Designing a minibinder against a Planococcaceae recombinase

The surface covered by the starting binder was a largely hydrophobic patch formed by two helices and the strand and loop between them, with a few outlying contacts toward the C-terminus. It belonged to a resolvase/invertase-type recombinase catalytic domain-containing protein from Planococcaceae.

Target sequence: MNEMKYGYIRNTAQDEFGENQRHTLSAYDIDQYVHEEHYRSNDQLAEMIDGLKEGDVVYTTSLTCFAQSLNQLQALLETFTKKKAILYFAKEQIQIDQTVAHSFPELVHLLATFQAEATSLMTKAAMEEAKERGVTTGRPRKKDDNVNRAIELYLSGDYTLKQIKEMTNISKSTLYRYLNEDY

Starting binder, 73 residues: NEFMEEFEEAAEEFKEKLKEKMKKAMEAGGFDDDDDDDDDDDDDDDDFEELIEMFAERAMALIYFFFWLPYNQ

Computed backbone of the complex, before any changes:
């Protein structure tokens, strides 16, 4: 009995301290909780994954609690497959690596909902982090200063996309791309 | 074959659902701006469509390789 059962929790705007996730996951036999206290952080996730062994199980509340984008989700699923670890999403009732049929319309609904929710959560998290440290950080120049400004203007609700492009030179498609990805 | 038809239909359904959800979010966030004086090269709809296509390609790959193929092998 060497398999570990992890419960992965990621704070979100809807669950700021992970209490709802911990309640949901209490239904499962979990040996160790792994808690990502900041939505945009992946340090705890990376540490857990680095220690995963074949047959280990990770329970997490939802796709949205686990991953921040479709691109990240794909990379995570590839890693779980390579390590032969098991991943279970409680809300979606999906176990990766299981032979349970899902219809295409069902999967389409789940992934479209996930992408829209992840975009909203990343946007909110970026705004909060910029607010907490925007004055004191000389943010690295990985194209970040204009993108961060564009995100802030977008989140304020006071500016159109045309105005944001004029102010930051960030196009609509670039803005959407960064809202989907961890810039 | 029937699989390819279902797969293509799912791809189109994904794009439609995601467009609907993102346009709803854009309306709340101020995306839905009718100001036409922008000097953009092109229709902003083309940029949005390109983004939707990118998400669709990623989502369909996920569906095929991680949710569909294991059940049908």
């Amino acid at each position: 009995m060497n398999e570990m059962k992890y419960g992965y929790i990621r704070n979100t705007a809807q669950d700021e301290f992970g209490e709802n996730q911990r309640h949901t996951l209490s239904a499962y036999d979990i040996d160790q909780y792994v808690h990502e206290e900041h939505y945009r952080s992946n340090d705890q996730l990376a540490e857990m994954i680095d220690g995963l062994k074949e047959g280990d199980v990770v329970y997490t509340t939802s796709l949205t609690c686990f991953a921040q984008s479709l691109n990240q989700l794909q990379a995570l699923l590839e890693t779980f497959t390579k390590k032969k670890a098991i991943l279970y999403f409680a809300k979606e009732q999906i176990q990766i690596d299981q032979t349970v049929a899902h219809s295409f319309p069902e999967l389409v609904h789940l992934l479209a909902t996930f992408q829209a929710e992840a975009t909203s959560l990343m946007t909110k998290a970026a705004m909060e982090e910029a607010k907490e440290r925007g004055v004191t950080t000389g943010r690295p120049r990985k194209k970040d200063d204009n993108v961060n400004r564009a995100i802030e203007l977008y989140l304020s609700g006071d500016y159109t996309l045309k105005q944001i492009k004029e102010m930051t030179n960030i196009s609509k498609s670039t803005l959407y791309r960064y809202l989907n990805e961890d810039y | 074959n029937e699989f390819m038809e279902e797969f293509e239909e799912a791809a189109e359904e994904f794009k439609e659902k995601l467009k609907e959800k993102m346009k709803k979010a854009m309306e709340a966030g101020g995306f839905d701006d009718d100001d036409d004086d922008d000097d953009d090269d092109d229709d902003d709809d083309d940029d949005f469509e390109e983004l939707i296509e990118m998400f669709a390609e990623r989502a369909m790959a996920l569906i095929y390789f991680f949710f569909w193929l294991p059940y049908n092998q």

The binder had two helices. On the first, Phe3, Glu6, Phe7 and Ala10 gathered around target Phe104. On the second, Ile63 lay against target Phe104, Leu107, Val108 and Leu111. All structures and outcomes here were computed, so they reflect predictions about the interface and no measurement of affinity. Each step mutated the incumbent, the best binder up to that point.

Leu18→Arg came first, and computed binding went down sharply. Leu18, in the binder's first helix, had rested against target Gln115, while the variant could not be placed reliably on the target. A long, charged side chain may have fitted poorly where a compact nonpolar one had sat. The starting design remained the incumbent.

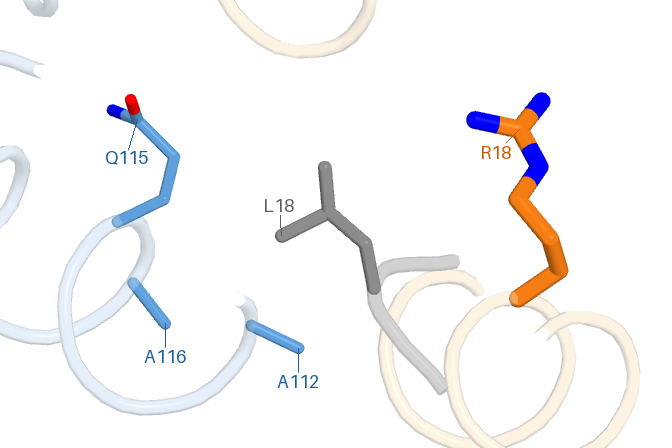
Leu18→Arg, laid onto the earlier pose near target Ala112, Gln115 and Ala116, with the old side chain gray, the new one orange and target residues blue. Throughout, dashed lines are the polar contacts of just the one model drawn; some don't hold up in repeat predictions, and the text doesn't count them.

With Phe31→Met + Phe66→Ile, computed binding went down. In the binder's loop, Phe31 had met target Tyr154, whereas methionine only grazed target Lys162. In the second helix, position 66 kept target Leu77 and exchanged Glu78 for Val100. The binder shifted, and its Phe67 lost target Ile96 and Leu107. Poorer hydrophobic packing was a plausible cause, but neither mutation could be blamed alone, and both were dropped.

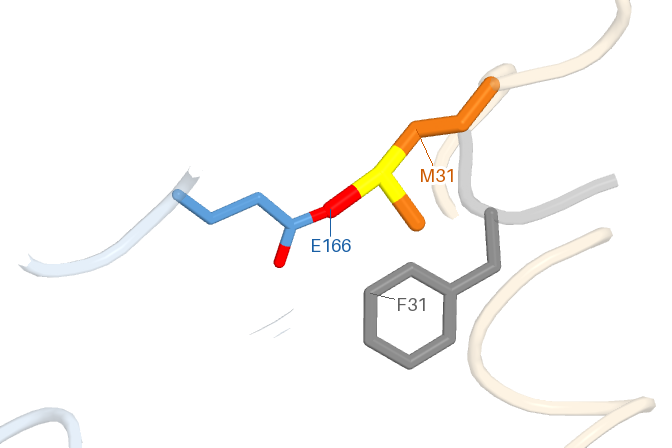
Phe31→Met near target Glu166, with the old binder laid onto the new pose.

Phe14→Leu left computed binding about level. This first-helix phenylalanine had covered target Val108, Leu111 and Ala112. Leucine lost Leu111, but a shift brought binder Met22 against target Gln115, Ala116 and Thr119. A smaller hydrophobic residue apparently served, perhaps helped by the new packing. The incumbent kept Phe14.

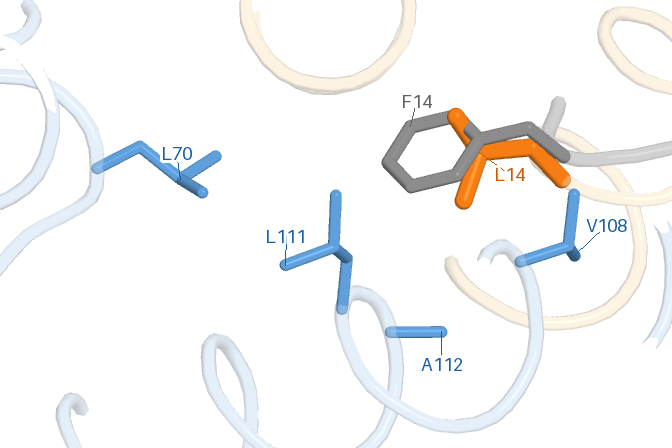
Phe14→Leu among target Leu70, Val108, Leu111 and Ala112.

The next step, Phe7→Ile + Leu51→Phe, sent computed binding far down. Binder Phe7 had touched target Phe104, while Leu51, in the binder's second helix, had no consistent partner. No dependable model of the complex emerged, so the loss of one aromatic ring could not be separated from the addition of another. Neither mutation was kept.

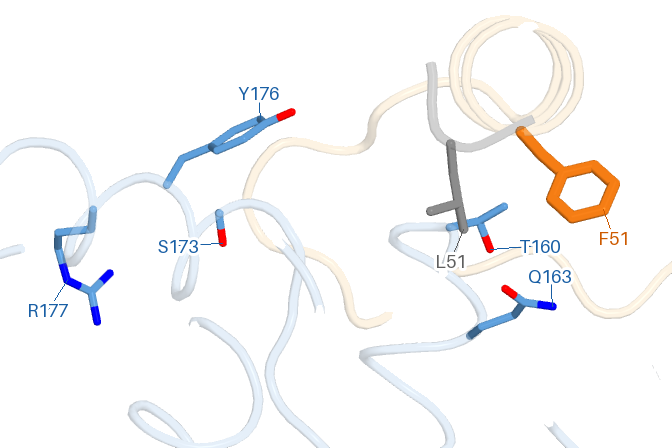
Leu51→Phe near target Ser173, Tyr176 and Arg177.

After Arg58→Leu, computed binding went down steeply. From the second helix, the arginine had lain along target Leu70 and Asn71, and without it the binder's placement became uncertain. Arginine has a nonpolar stem and a charged tip, which may have suited this mixed surface better than leucine did. Arg58 stayed.

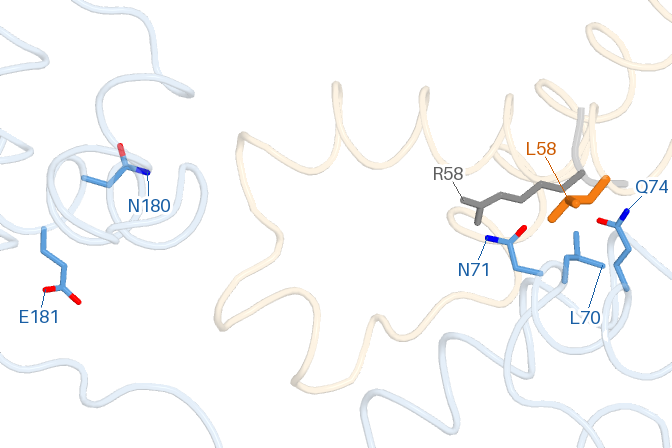
Arg58→Leu beside target Leu70, Asn71 and Gln74.

Lys21→Val brought computed binding down. The first-helix lysine had spanned target Ala112, Thr113 and Ala116, of which valine reached only Ala116. The shifted binder gained some contacts, but its Phe3 left target Phe104 and its Tyr71 lost a hydrogen bond to the backbone of target Val100. Valine was probably too short, and it was discarded.

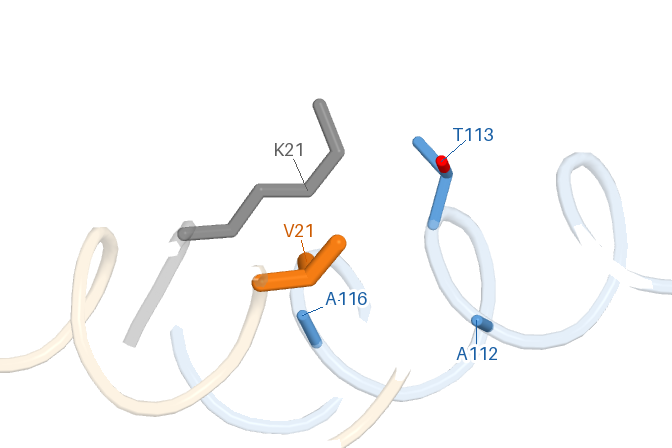
Lys21→Val facing target Ala112, Thr113 and Ala116.

For Ala59→Val, computed binding went down by a wide margin. This second-helix alanine had only brushed target Leu70 and Leu111, and the variant had no trustworthy pose, so contacts did not explain the loss. Valine branches close to the backbone and might have crowded its neighbors or weakened the helix. The incumbent was unchanged.

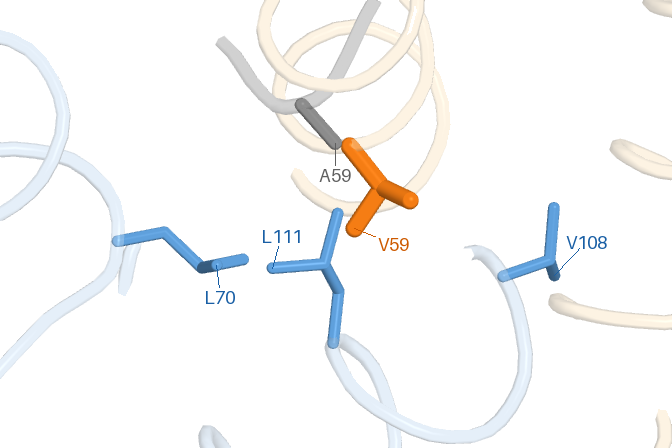
Ala59→Val near target Leu70, Val108 and Leu111.

When Phe14→Gly was tried, computed binding went down. Of the target residues under the ring, glycine kept only a faint contact with Val108. The binder moved, and although its Met22 and Met60 found partners, its Phe3 and Glu6 came off target Phe104. Together with the tolerated leucine, this suggested that position 14 needed hydrophobic bulk, though glycine's flexibility may also have hurt. Phe14 was retained.

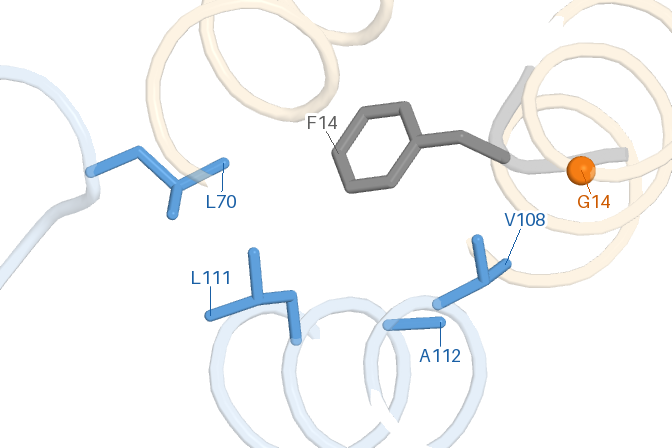
Phe14→Gly among target Leu70, Val108, Leu111 and Ala112.

Pro70→Thr drove computed binding far down. The proline, at the end of the second helix, had made no lasting target contact, yet the variant could not be positioned with confidence. Contacts offered no explanation, although proline's rigid backbone may have shaped the binder's tail. The starting design was still the incumbent.

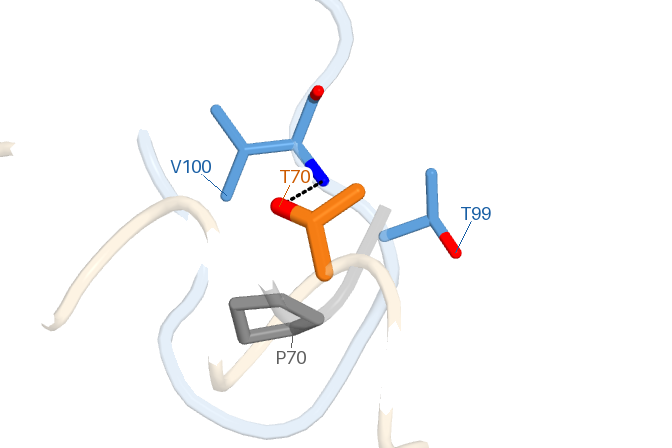
Pro70→Thr next to target Thr99 and Val100.

With Phe67→Tyr, computed binding went up greatly. In the second helix, Phe67 had sat against target Ile94, Ile96 and Leu107, while tyrosine lay against target Phe104 instead. In the new pose, binder Leu62 reached target Leu111, binder Phe66 reached target Leu107, and binder Pro70 met target Thr99. Some contacts were lost, including that of binder Trp68 with target Phe104. The added hydroxyl probably disfavored the old nonpolar site and encouraged a better overall seating, with two aromatic side chains together. This variant became the incumbent.

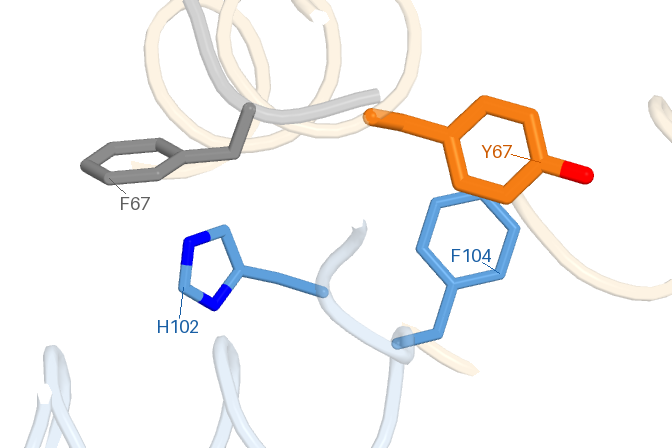
Phe67→Tyr near target His102 and Phe104, with the old binder laid onto the new pose.

On that background, Leu62→Ile took computed binding down. This second-helix leucine had touched target Leu73, Gln74 and Leu111. Isoleucine kept them and added Leu70 as the binder shifted, so the contacts did not account for the decline. Its lower helix propensity was one possible reason. Leu62 stayed.

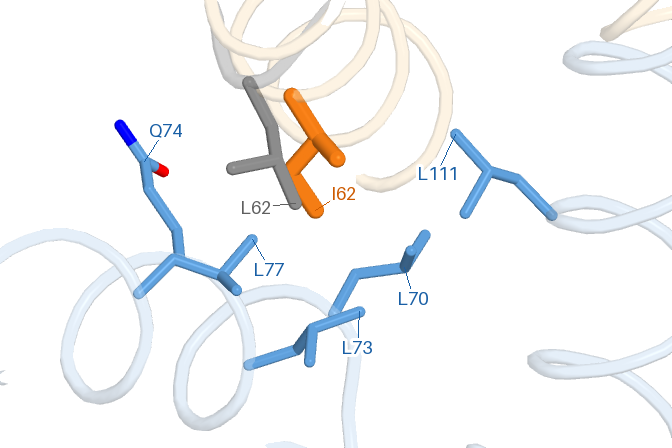
Leu62→Ile surrounded by target Leu70, Leu73, Gln74, Leu77 and Leu111.

Phe14→Tyr + Asp44→Tyr followed, and computed binding went down heavily. Binder Phe14 had covered target Val108, Leu111 and Ala112. Asp44, in the binder's second helix, had formed a hydrogen bond to target Ser171 and a backbone hydrogen bond with target Ser173. The variant gave no reliable pose. A hydroxyl on a nonpolar patch or the loss of a small polar partner could each have been responsible, and both mutations were set aside.

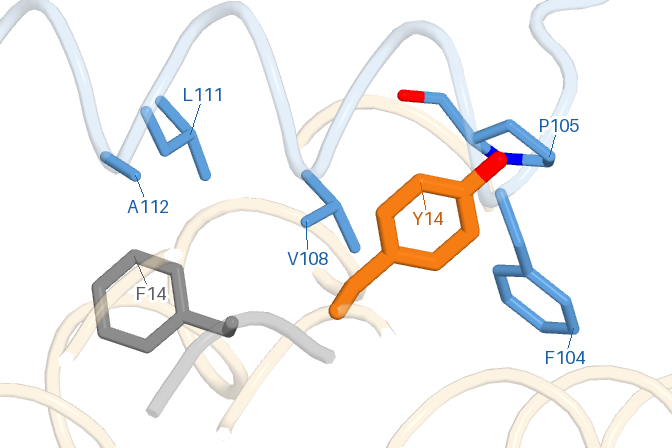
Phe14→Tyr, laid onto the earlier pose near target Phe104, Val108, Leu111 and Ala112.

Under Ala10→Ile + Gly29→Ser, both in the first helix, computed binding went a long way down. Position 10 still touched target Phe104, and position 29 had no steady partner before or after. However, the binder shifted, separating its Phe3 from target Phe104 and its Pro70 from target Ala101, despite gains elsewhere. Added bulk at position 10 or lost backbone freedom at position 29 may have caused this. The pair was rejected.

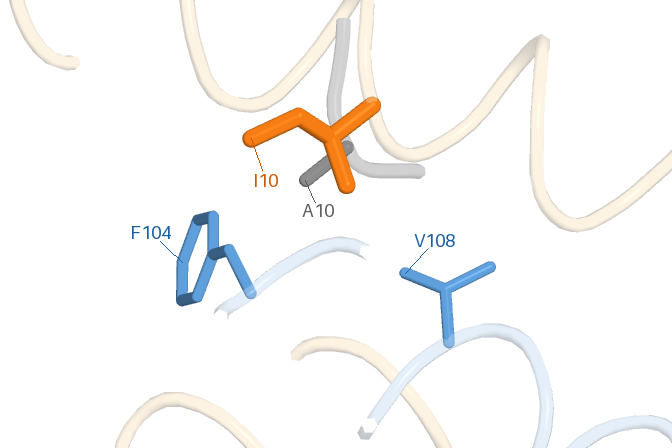
Ala10→Ile beside target Phe104 and Val108, with the old binder laid onto the new pose.

Glu6→Gln + Gly29→Ala also pushed computed binding down sharply. Glutamine stayed against target Phe104, and position 29 again made no steady contact. As the pose changed, binder Ile63 lost target Val108, and binder Pro70 lost target Thr99 and Ala101. Both steps that replaced Gly29 fared badly, hinting that glycine helped end the first helix, although neither isolated it. The incumbent held.

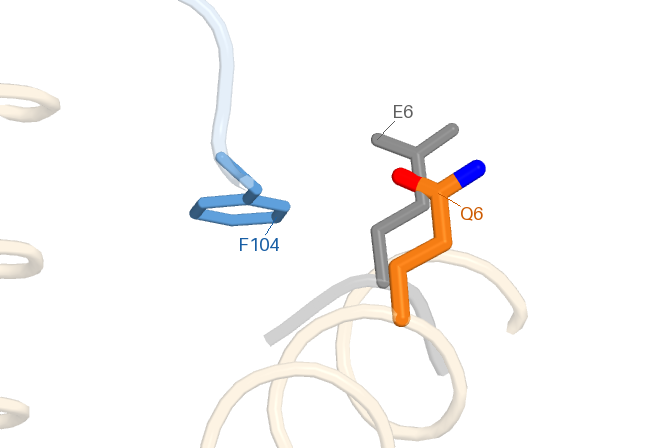
Glu6→Gln beside target Phe104.

With Glu13→Gln + Phe66→Leu, computed binding went up. In the first helix, Glu13 had leaned on target Val108, which glutamine only skimmed. In the second, leucine kept the ring's contacts with target Leu77, Ile96 and Leu107, and a shift brought binder Met22 onto target Ala116. Leucine may have fitted that hydrophobic site more easily, or removing a charge may have helped, but the credit could not be divided. The earlier isoleucine at position 66 had differed in shape, companion mutation and background, so smaller size alone was no rule. Both mutations were carried forward.

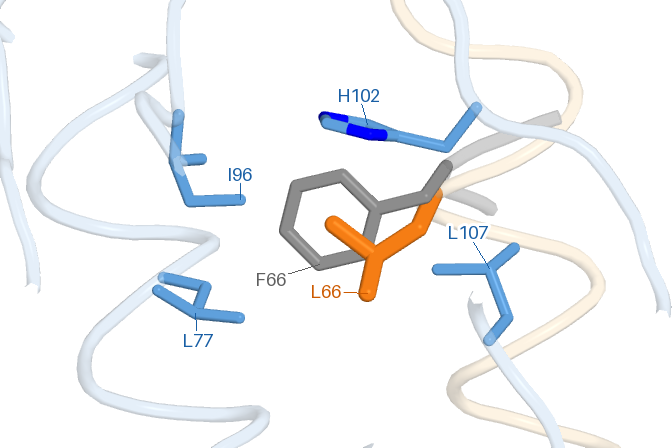
Phe66→Leu among target Leu77, Ile96, His102 and Leu107.

The best design overall carried Glu13→Gln + Phe66→Leu + Phe67→Tyr. Its computed binding was far above that of the start, and its interface was predicted with confidence.

Final binder: NEFMEEFEEAAEQFKEKLKEKMKKAMEAGGFDDDDDDDDDDDDDDDDFEELIEMFAERAMALIYFLYWLPYNQ

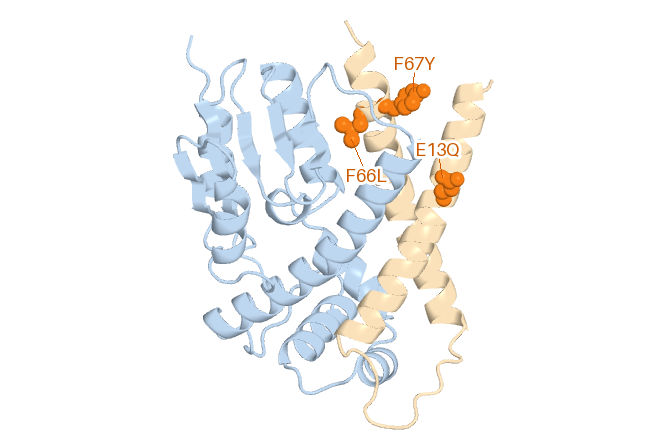
The final complex, with the target pale blue, the binder pale orange and the changed binder side chains Gln13, Leu66 and Tyr67 as orange spheres.

The predictions favored broad coverage of the target's hydrophobic face. Binder Phe3, Glu6, Phe7, Ala10, Ile63 and Tyr67 surrounded target Phe104, and tyrosine at position 67 gave the clearest single gain. Position 14 suited phenylalanine or leucine over target Val108 and Ala112, while leucines at positions 62 and 66 bridged the two target helices. Around this core, the models preferred leucine at binder position 18, long lysine and arginine side chains at 21 and 58, a small alanine at 59 and proline at 70. They argued against arginine at 18, glycine at 14, leucine at 58, and the beta-branched replacements tried at 21, 59, 62 and 70. More tentatively, they favored leaving binder Gly29 alone, even though it made no steady contact with the target.